Scientist: The target is a bacterial phosphotransferase system protein: MKKINILVACGSGIATSTLAADEVKSVCQEYGIDNYQIIKSSMQELQSAAKEADVILTTSVYRGTLSKPYLSVSSFITGINEEKTRAKLGELLQEVTQSNNG

The starting nanobody, numbered sequentially along its chain, is: EVQLVESGGGVVQPGRSLRLSCAASGFPVGRRTMHWVRQAPGKGLEWIGNIYSNGVLDYNPSLKSLVTISRDDSTNTLYLQMNSLRAEDTAIYYCAREAYDYENYRFIFAYWGKGTLVTVSS

Backbone model:
């Protein structure tokens, strides 16, 4: 299976990027996504870092335009509705895996 | 390929309950977010609720007390239980599968059934 590059972009605070990345790893394990890499960036570097990404995850609202699959994971930081975000992320990663295989 | 077939519609009296079924084929129903949506005569689409792949439920707040969504992974079937039916619940009821739209970078209802008609009438 093709390796999935998962970009985690944070607005501030290294602790929030680590927290989000840990949740992403947990979701990958839950949904059987084995071949991935997590790339961390700032929101300021998001457009440049996105060029290498297969999917973009942000911990804060991004109002610009992205040409890659994107999902907000701010719930991993707030703790509110975390299980819904986990499901959306897992389903998105499965979609990306199937698209890359196809 | 992916197909969704709704059933269980018909004419029912006000105050009664009805369970609709959505038979899925071409994918495991438990691996995708599945939705129920309805369209009453002369109105737009109204979202009823969804079940995520991990079993978490989300409902339209105005309908939450009247409906229950469930899923049976062994029969690959999605269900909508409706209680205390009213005339305004008359509609075509659709199940839909969510997927990511790579052209517009958002989740959409990518696959729809043909619908099943529920008529609540004396």

Colleague: All structures and binding outcomes here are computed predictions, and none is an experimental measurement.

Scientist: The first step is S53R, in the binder's CDR2. How does it fare?

Colleague: It is predicted to be deleterious. Serine fits against target E91 and hydrogen-bonds to it and to target Y31. With arginine the binder cannot be placed reliably, perhaps because the long side chain lacks room. Serine stays.

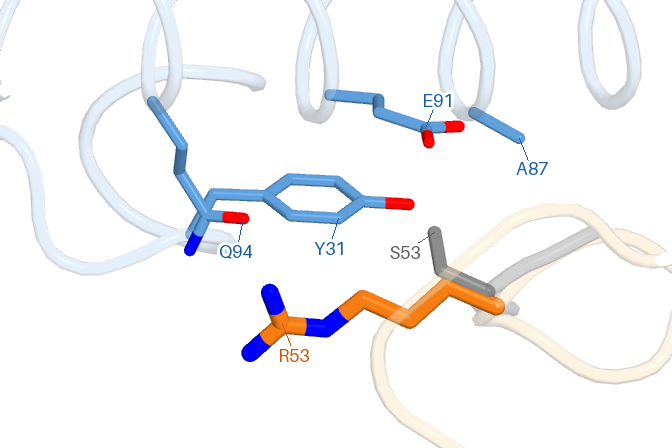
S53R is shown near target Y31, A87, E91 and Q94, with the old side chain gray, the new one orange and target residues blue. Each close-up shows one of several predicted models, with close polar atoms joined by dashes; the description keeps to bonds found in a majority of the models.

Scientist: What about Y102F, in CDR3?

Colleague: That replacement is predicted to be strongly beneficial, giving the best design so far. Tyrosine rests on target P69 and hydrogen-bonds to the backbone of E95 and V96. Phenylalanine lies against these same residues, although binder R32 loses its salt bridge to target E95. The patch seems to prefer a ring without a polar hydroxyl.

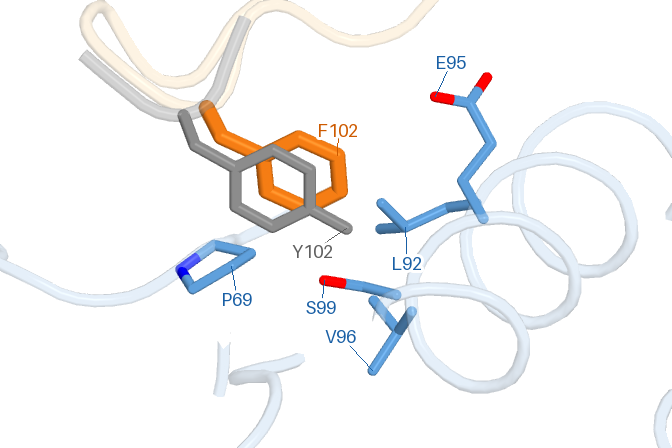
Y102F is shown with target P69, L92, E95, V96 and S99.

Scientist: With F102 carried forward, what does N54D do in CDR2?

Colleague: The prediction is strongly deleterious, so asparagine remains. Its amide hydrogen-bonds to the backbone of target E83, while aspartate leaves the binding arrangement uncertain. Aspartate's side chain cannot donate that bond, and nearby target E30 and E83 may repel it.

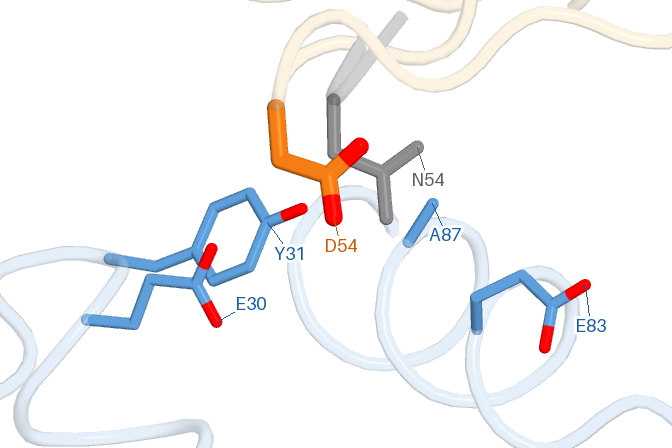
N54D appears beside target E30, Y31, E83 and A87.

Scientist: And A99Y, in CDR3?

Colleague: It is predicted to be highly deleterious and is dropped. Alanine only grazes target E95, whereas tyrosine presses against it. Binder R32 and R97 gain salt bridges to that glutamate, but the backbone of binder Y100 loses its hydrogen bond to it. The extra bulk may unsettle the loop.

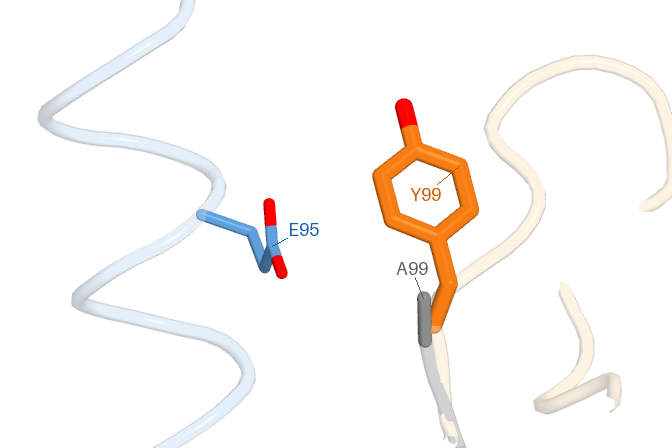
A99Y is drawn with target E95.

Scientist: Next door, how does Y100K turn out?

Colleague: Strongly deleterious, by prediction. Tyrosine covers target P69 and L92 and hydrogen-bonds to the backbone of target Y70. No dependable complex emerges with lysine, whose flexible, charged chain probably suits this nonpolar patch poorly. Tyrosine is retained.

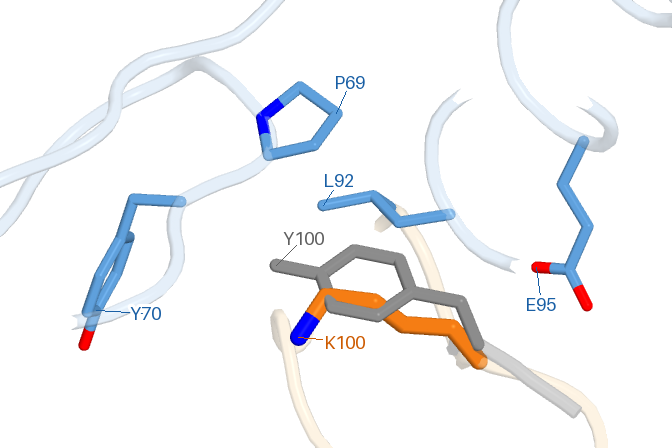
Y100K is shown among target P69, Y70, L92 and E95.

Scientist: What happens when E98R reverses a charge in CDR3?

Colleague: A large deleterious effect is predicted, so glutamate stays. It forms a salt bridge with target K88 despite lying near target E91. Arginine pairs with E91 instead, and binder F107 loses contact with K88. Engaging that lysine appears to matter more than gains elsewhere, such as binder F102 reaching target S99.

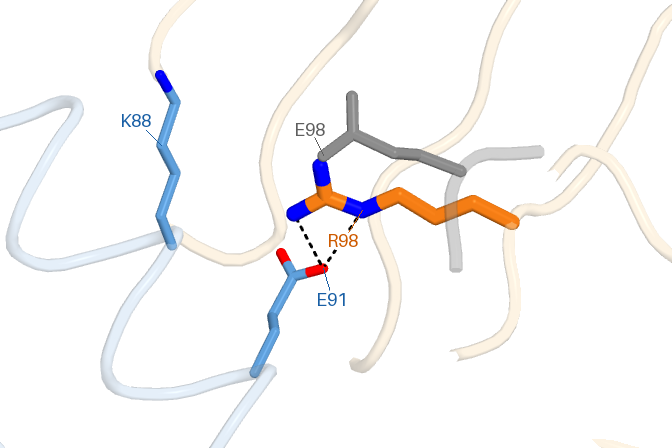
E98R appears with target K88 and E91.

Scientist: Turning to CDR1, what about T33I?

Colleague: This step is predicted to be neutral and is not kept. Threonine's hydrogen bonds to target E91 give way to isoleucine packing against target K88 and E91, and binder S53 also loses its bonds to E91. New salt bridges from binder R32 to target E91 and E95 may compensate.

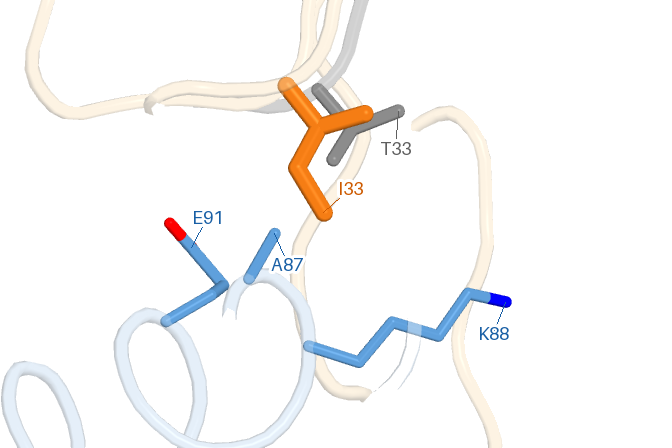
T33I is drawn beside target A87, K88 and E91.

Scientist: And G30N, in the same loop?

Colleague: It is predicted to be beneficial and joins the best design so far. Neither residue touches the target consistently, but binder R32 regains its salt bridge to target E95. Replacing a flexible glycine might steady the loop.

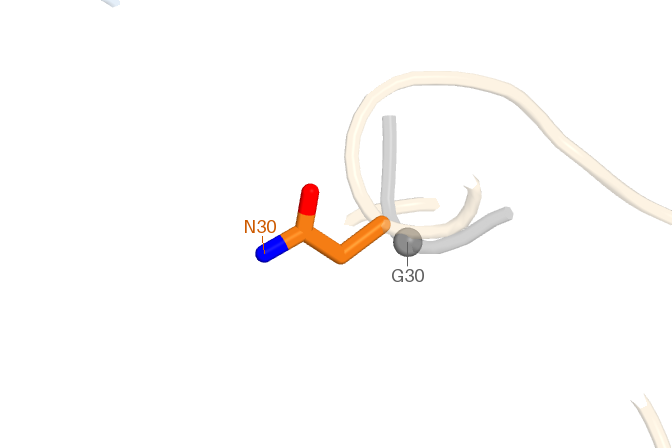
G30N is shown with no target residue close enough to draw.

Scientist: On that design, how does N54S fare in CDR2?

Colleague: Serine is predicted to be strongly deleterious and is discarded. The hydrogen bond to the backbone of target E83 disappears, leaving only glancing contact with target Y31, E83 and A87. Serine is probably too short, and a new contact between binder V56 and target E83 does not make up for it.

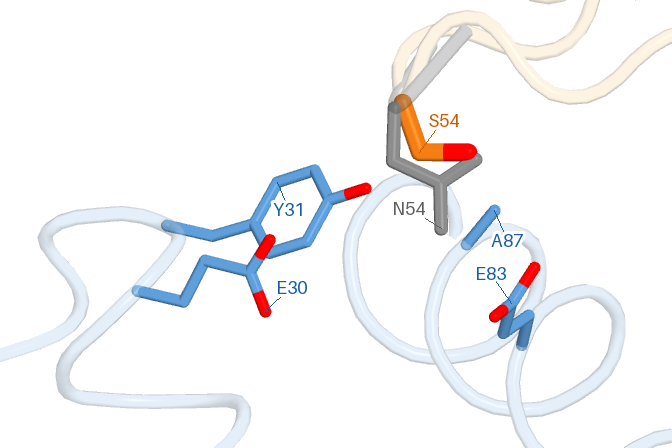
N54S appears near target E30, Y31, E83 and A87.

Scientist: What does S53W do, one position earlier?

Colleague: Its predicted effect is highly deleterious, so serine remains. Tryptophan lies against target Y31 and A87, hydrogen-bonding to the former and to the latter's backbone, but gives up serine's bonds to target E91. Those seem more valuable than the added surface.

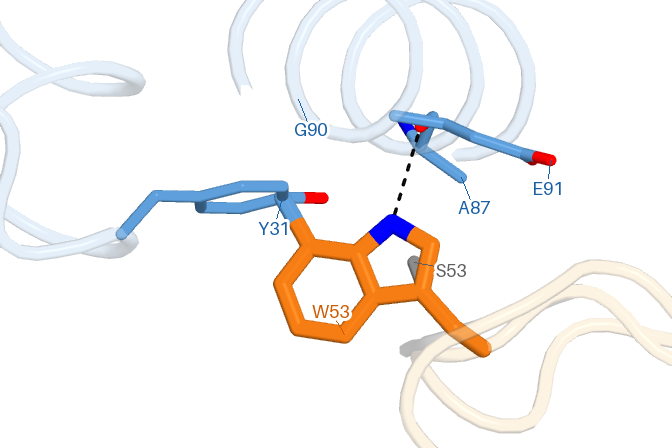
S53W is shown with target Y31, A87, G90 and E91.

Scientist: How about F109L, late in CDR3?

Colleague: Leucine is predicted to be beneficial and is carried forward with N30 and F102. Neither side chain has lasting contact with the target, although binder R31 gains a hydrogen bond to target Q94. The effect is presumably indirect, and the contacts do not show how it arises.

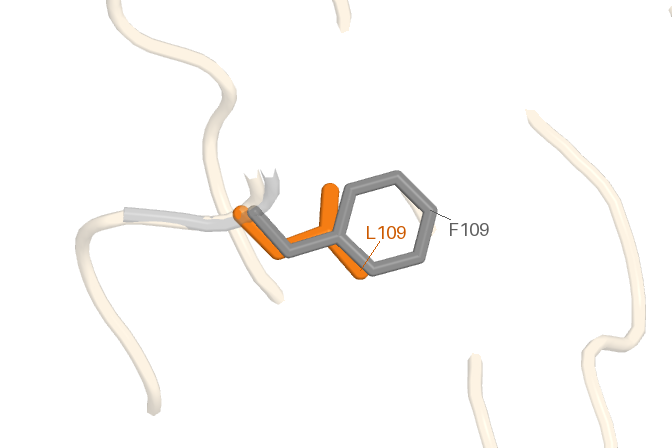
F109L is drawn without target residues, as none is close enough.

Scientist: Back in CDR2, what comes of S53Y?

Colleague: That is predicted to be strongly deleterious and is set aside. Tyrosine hydrogen-bonds to target E30 and leans on E30, Y31 and A87, abandoning serine's bonds to target Y31 and E91. Binder R31 also loses its bond to target Q94, and binder R32 its salt bridge to target E95. As with arginine and tryptophan, size is a likely problem.

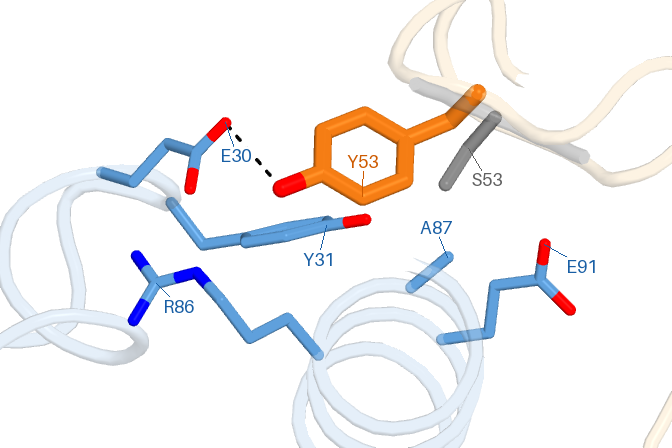
S53Y appears among target E30, Y31, R86, A87 and E91.

Scientist: And Y100P, in CDR3?

Colleague: The prediction is severely deleterious, and tyrosine stays. Proline has neither the aromatic ring that meets target P69, L92 and E95 nor a hydroxyl to offer the backbone of target Y70. It may also bend the loop, though the complex is too uncertain to describe.

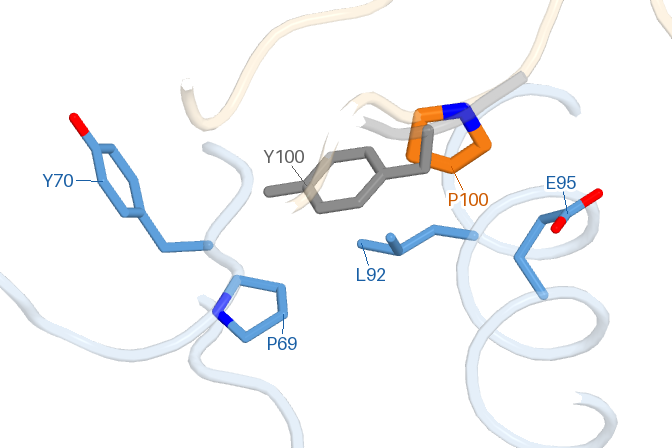
Y100P is drawn with target P69, Y70, L92 and E95.

Scientist: What if F102Y restores the starting residue in that loop?

Colleague: The reversal is predicted to be deleterious, so phenylalanine is kept. Tyrosine still touches target P69, but trades packing against target E95, V96 and S99 for a hydrogen bond to the E95 backbone. This again suggests a preference for the plain ring.

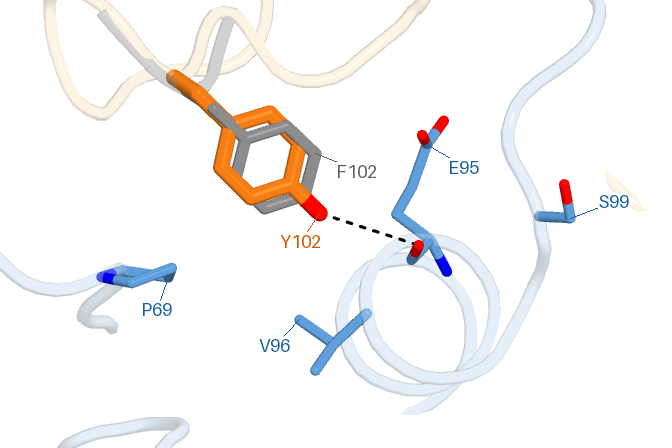
F102Y is shown beside target P69, E95, V96 and S99.

Scientist: How does D58E, in CDR2, compare?

Colleague: It comes out neutral in the predictions, and aspartate remains. Either acid forms a salt bridge with target K84, and the longer glutamate also rests against it. Charge seems to matter more than length.

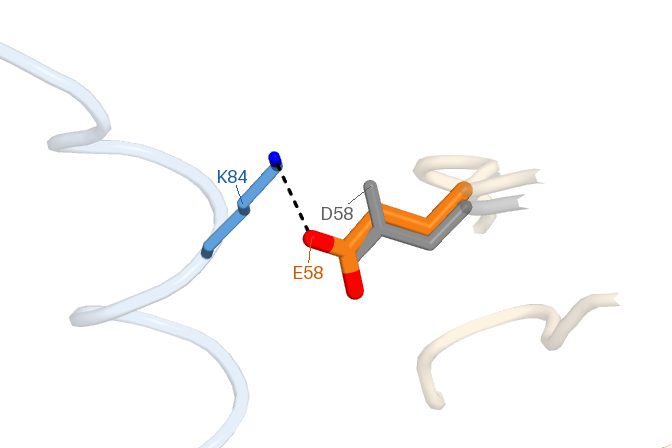
D58E appears with target K84.

Scientist: What about N54R, in the same loop?

Colleague: This replacement is predicted to be neutral and is not adopted. Arginine exchanges the bond to the target E83 backbone for salt bridges with target E30 and E83. It also contacts target A87 and the like-charged R86. Pairing with the acids plausibly offsets the lost bond, which neither aspartate nor serine manages.

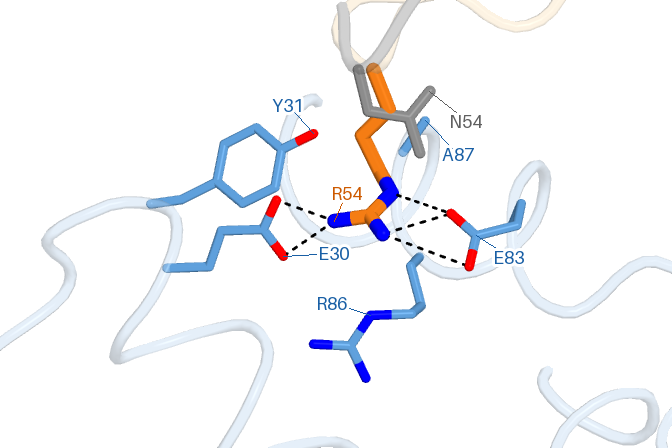
N54R is drawn among target E30, Y31, E83, R86 and A87.

Scientist: And T33R, in CDR1?

Colleague: A deleterious effect is predicted, so threonine stays. Arginine replaces its hydrogen bonds to target E91 with a salt bridge. Meanwhile binder E98 and F107 lose their hold on target K88, and binder Y100 its bond to the target Y70 backbone. Unlike isoleucine, arginine appears to disturb CDR3.

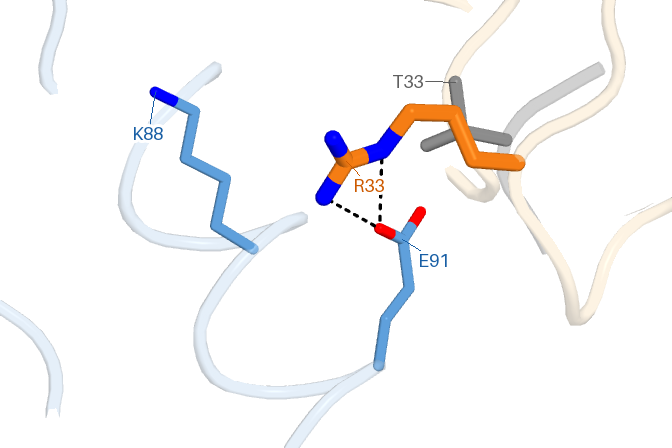
T33R is shown near target K88 and E91.

Scientist: What does F102V do in CDR3?

Colleague: It is predicted to be strongly deleterious and is rejected. Phenylalanine spans target P69, E95, V96 and S99, whereas valine makes no persistent contact, and binder F107 comes away from target E91 and L92. Being nonpolar is apparently insufficient without the ring's reach.

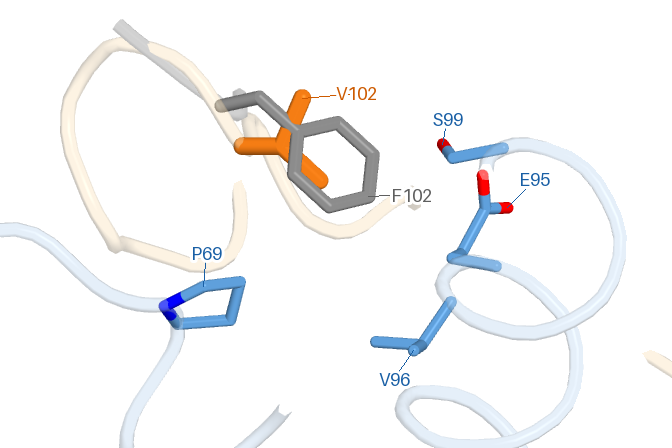
F102V appears beside target P69, E95, V96 and S99.

Scientist: Which design is best overall?

Colleague: The one carrying G30N, Y102F and F109L. Together they are predicted to be strongly beneficial relative to the start, and the interface is modelled with confidence. Its sequence is: EVQLVESGGGVVQPGRSLRLSCAASGFPVNRRTMHWVRQAPGKGLEWIGNIYSNGVLDYNPSLKSLVTISRDDSTNTLYLQMNSLRAEDTAIYYCAREAYDFENYRFILAYWGKGTLVTVSS

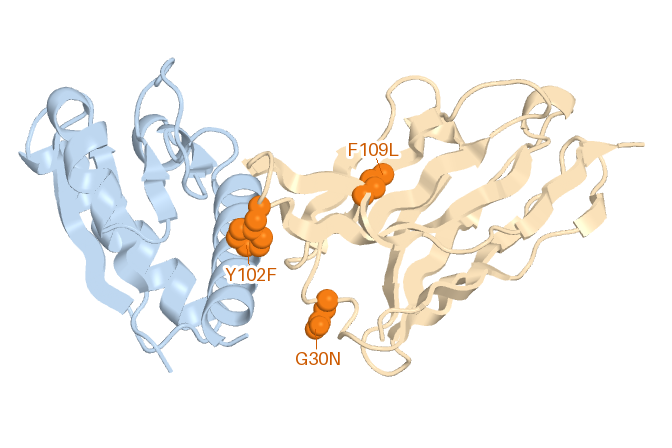
The whole final complex is shown with the target pale blue, the binder pale orange and side chains that differ from the start as orange spheres.

Scientist: So what does this target want from a binder?

Colleague: The predictions favor aromatic rings around target P69: tyrosine at binder position 100 and phenylalanine at 102, alongside the untested binder Y105. They favor small hydrogen-bonding residues, binder T33 and S53, facing target E91, and acids at binder positions 58 and 98 opposite target K84 and K88. Binder position 54 suits asparagine or arginine, either of which can engage target E83. Away from direct contact, binder N30 and L109 are preferred, possibly because they help binder R31 and R32 meet target Q94 and E95.

On the binder, the predictions argue against bulk at 53 or 99, aspartate or serine at 54, arginine at 33 or 98, and losing the aromatic ring at 100 or 102.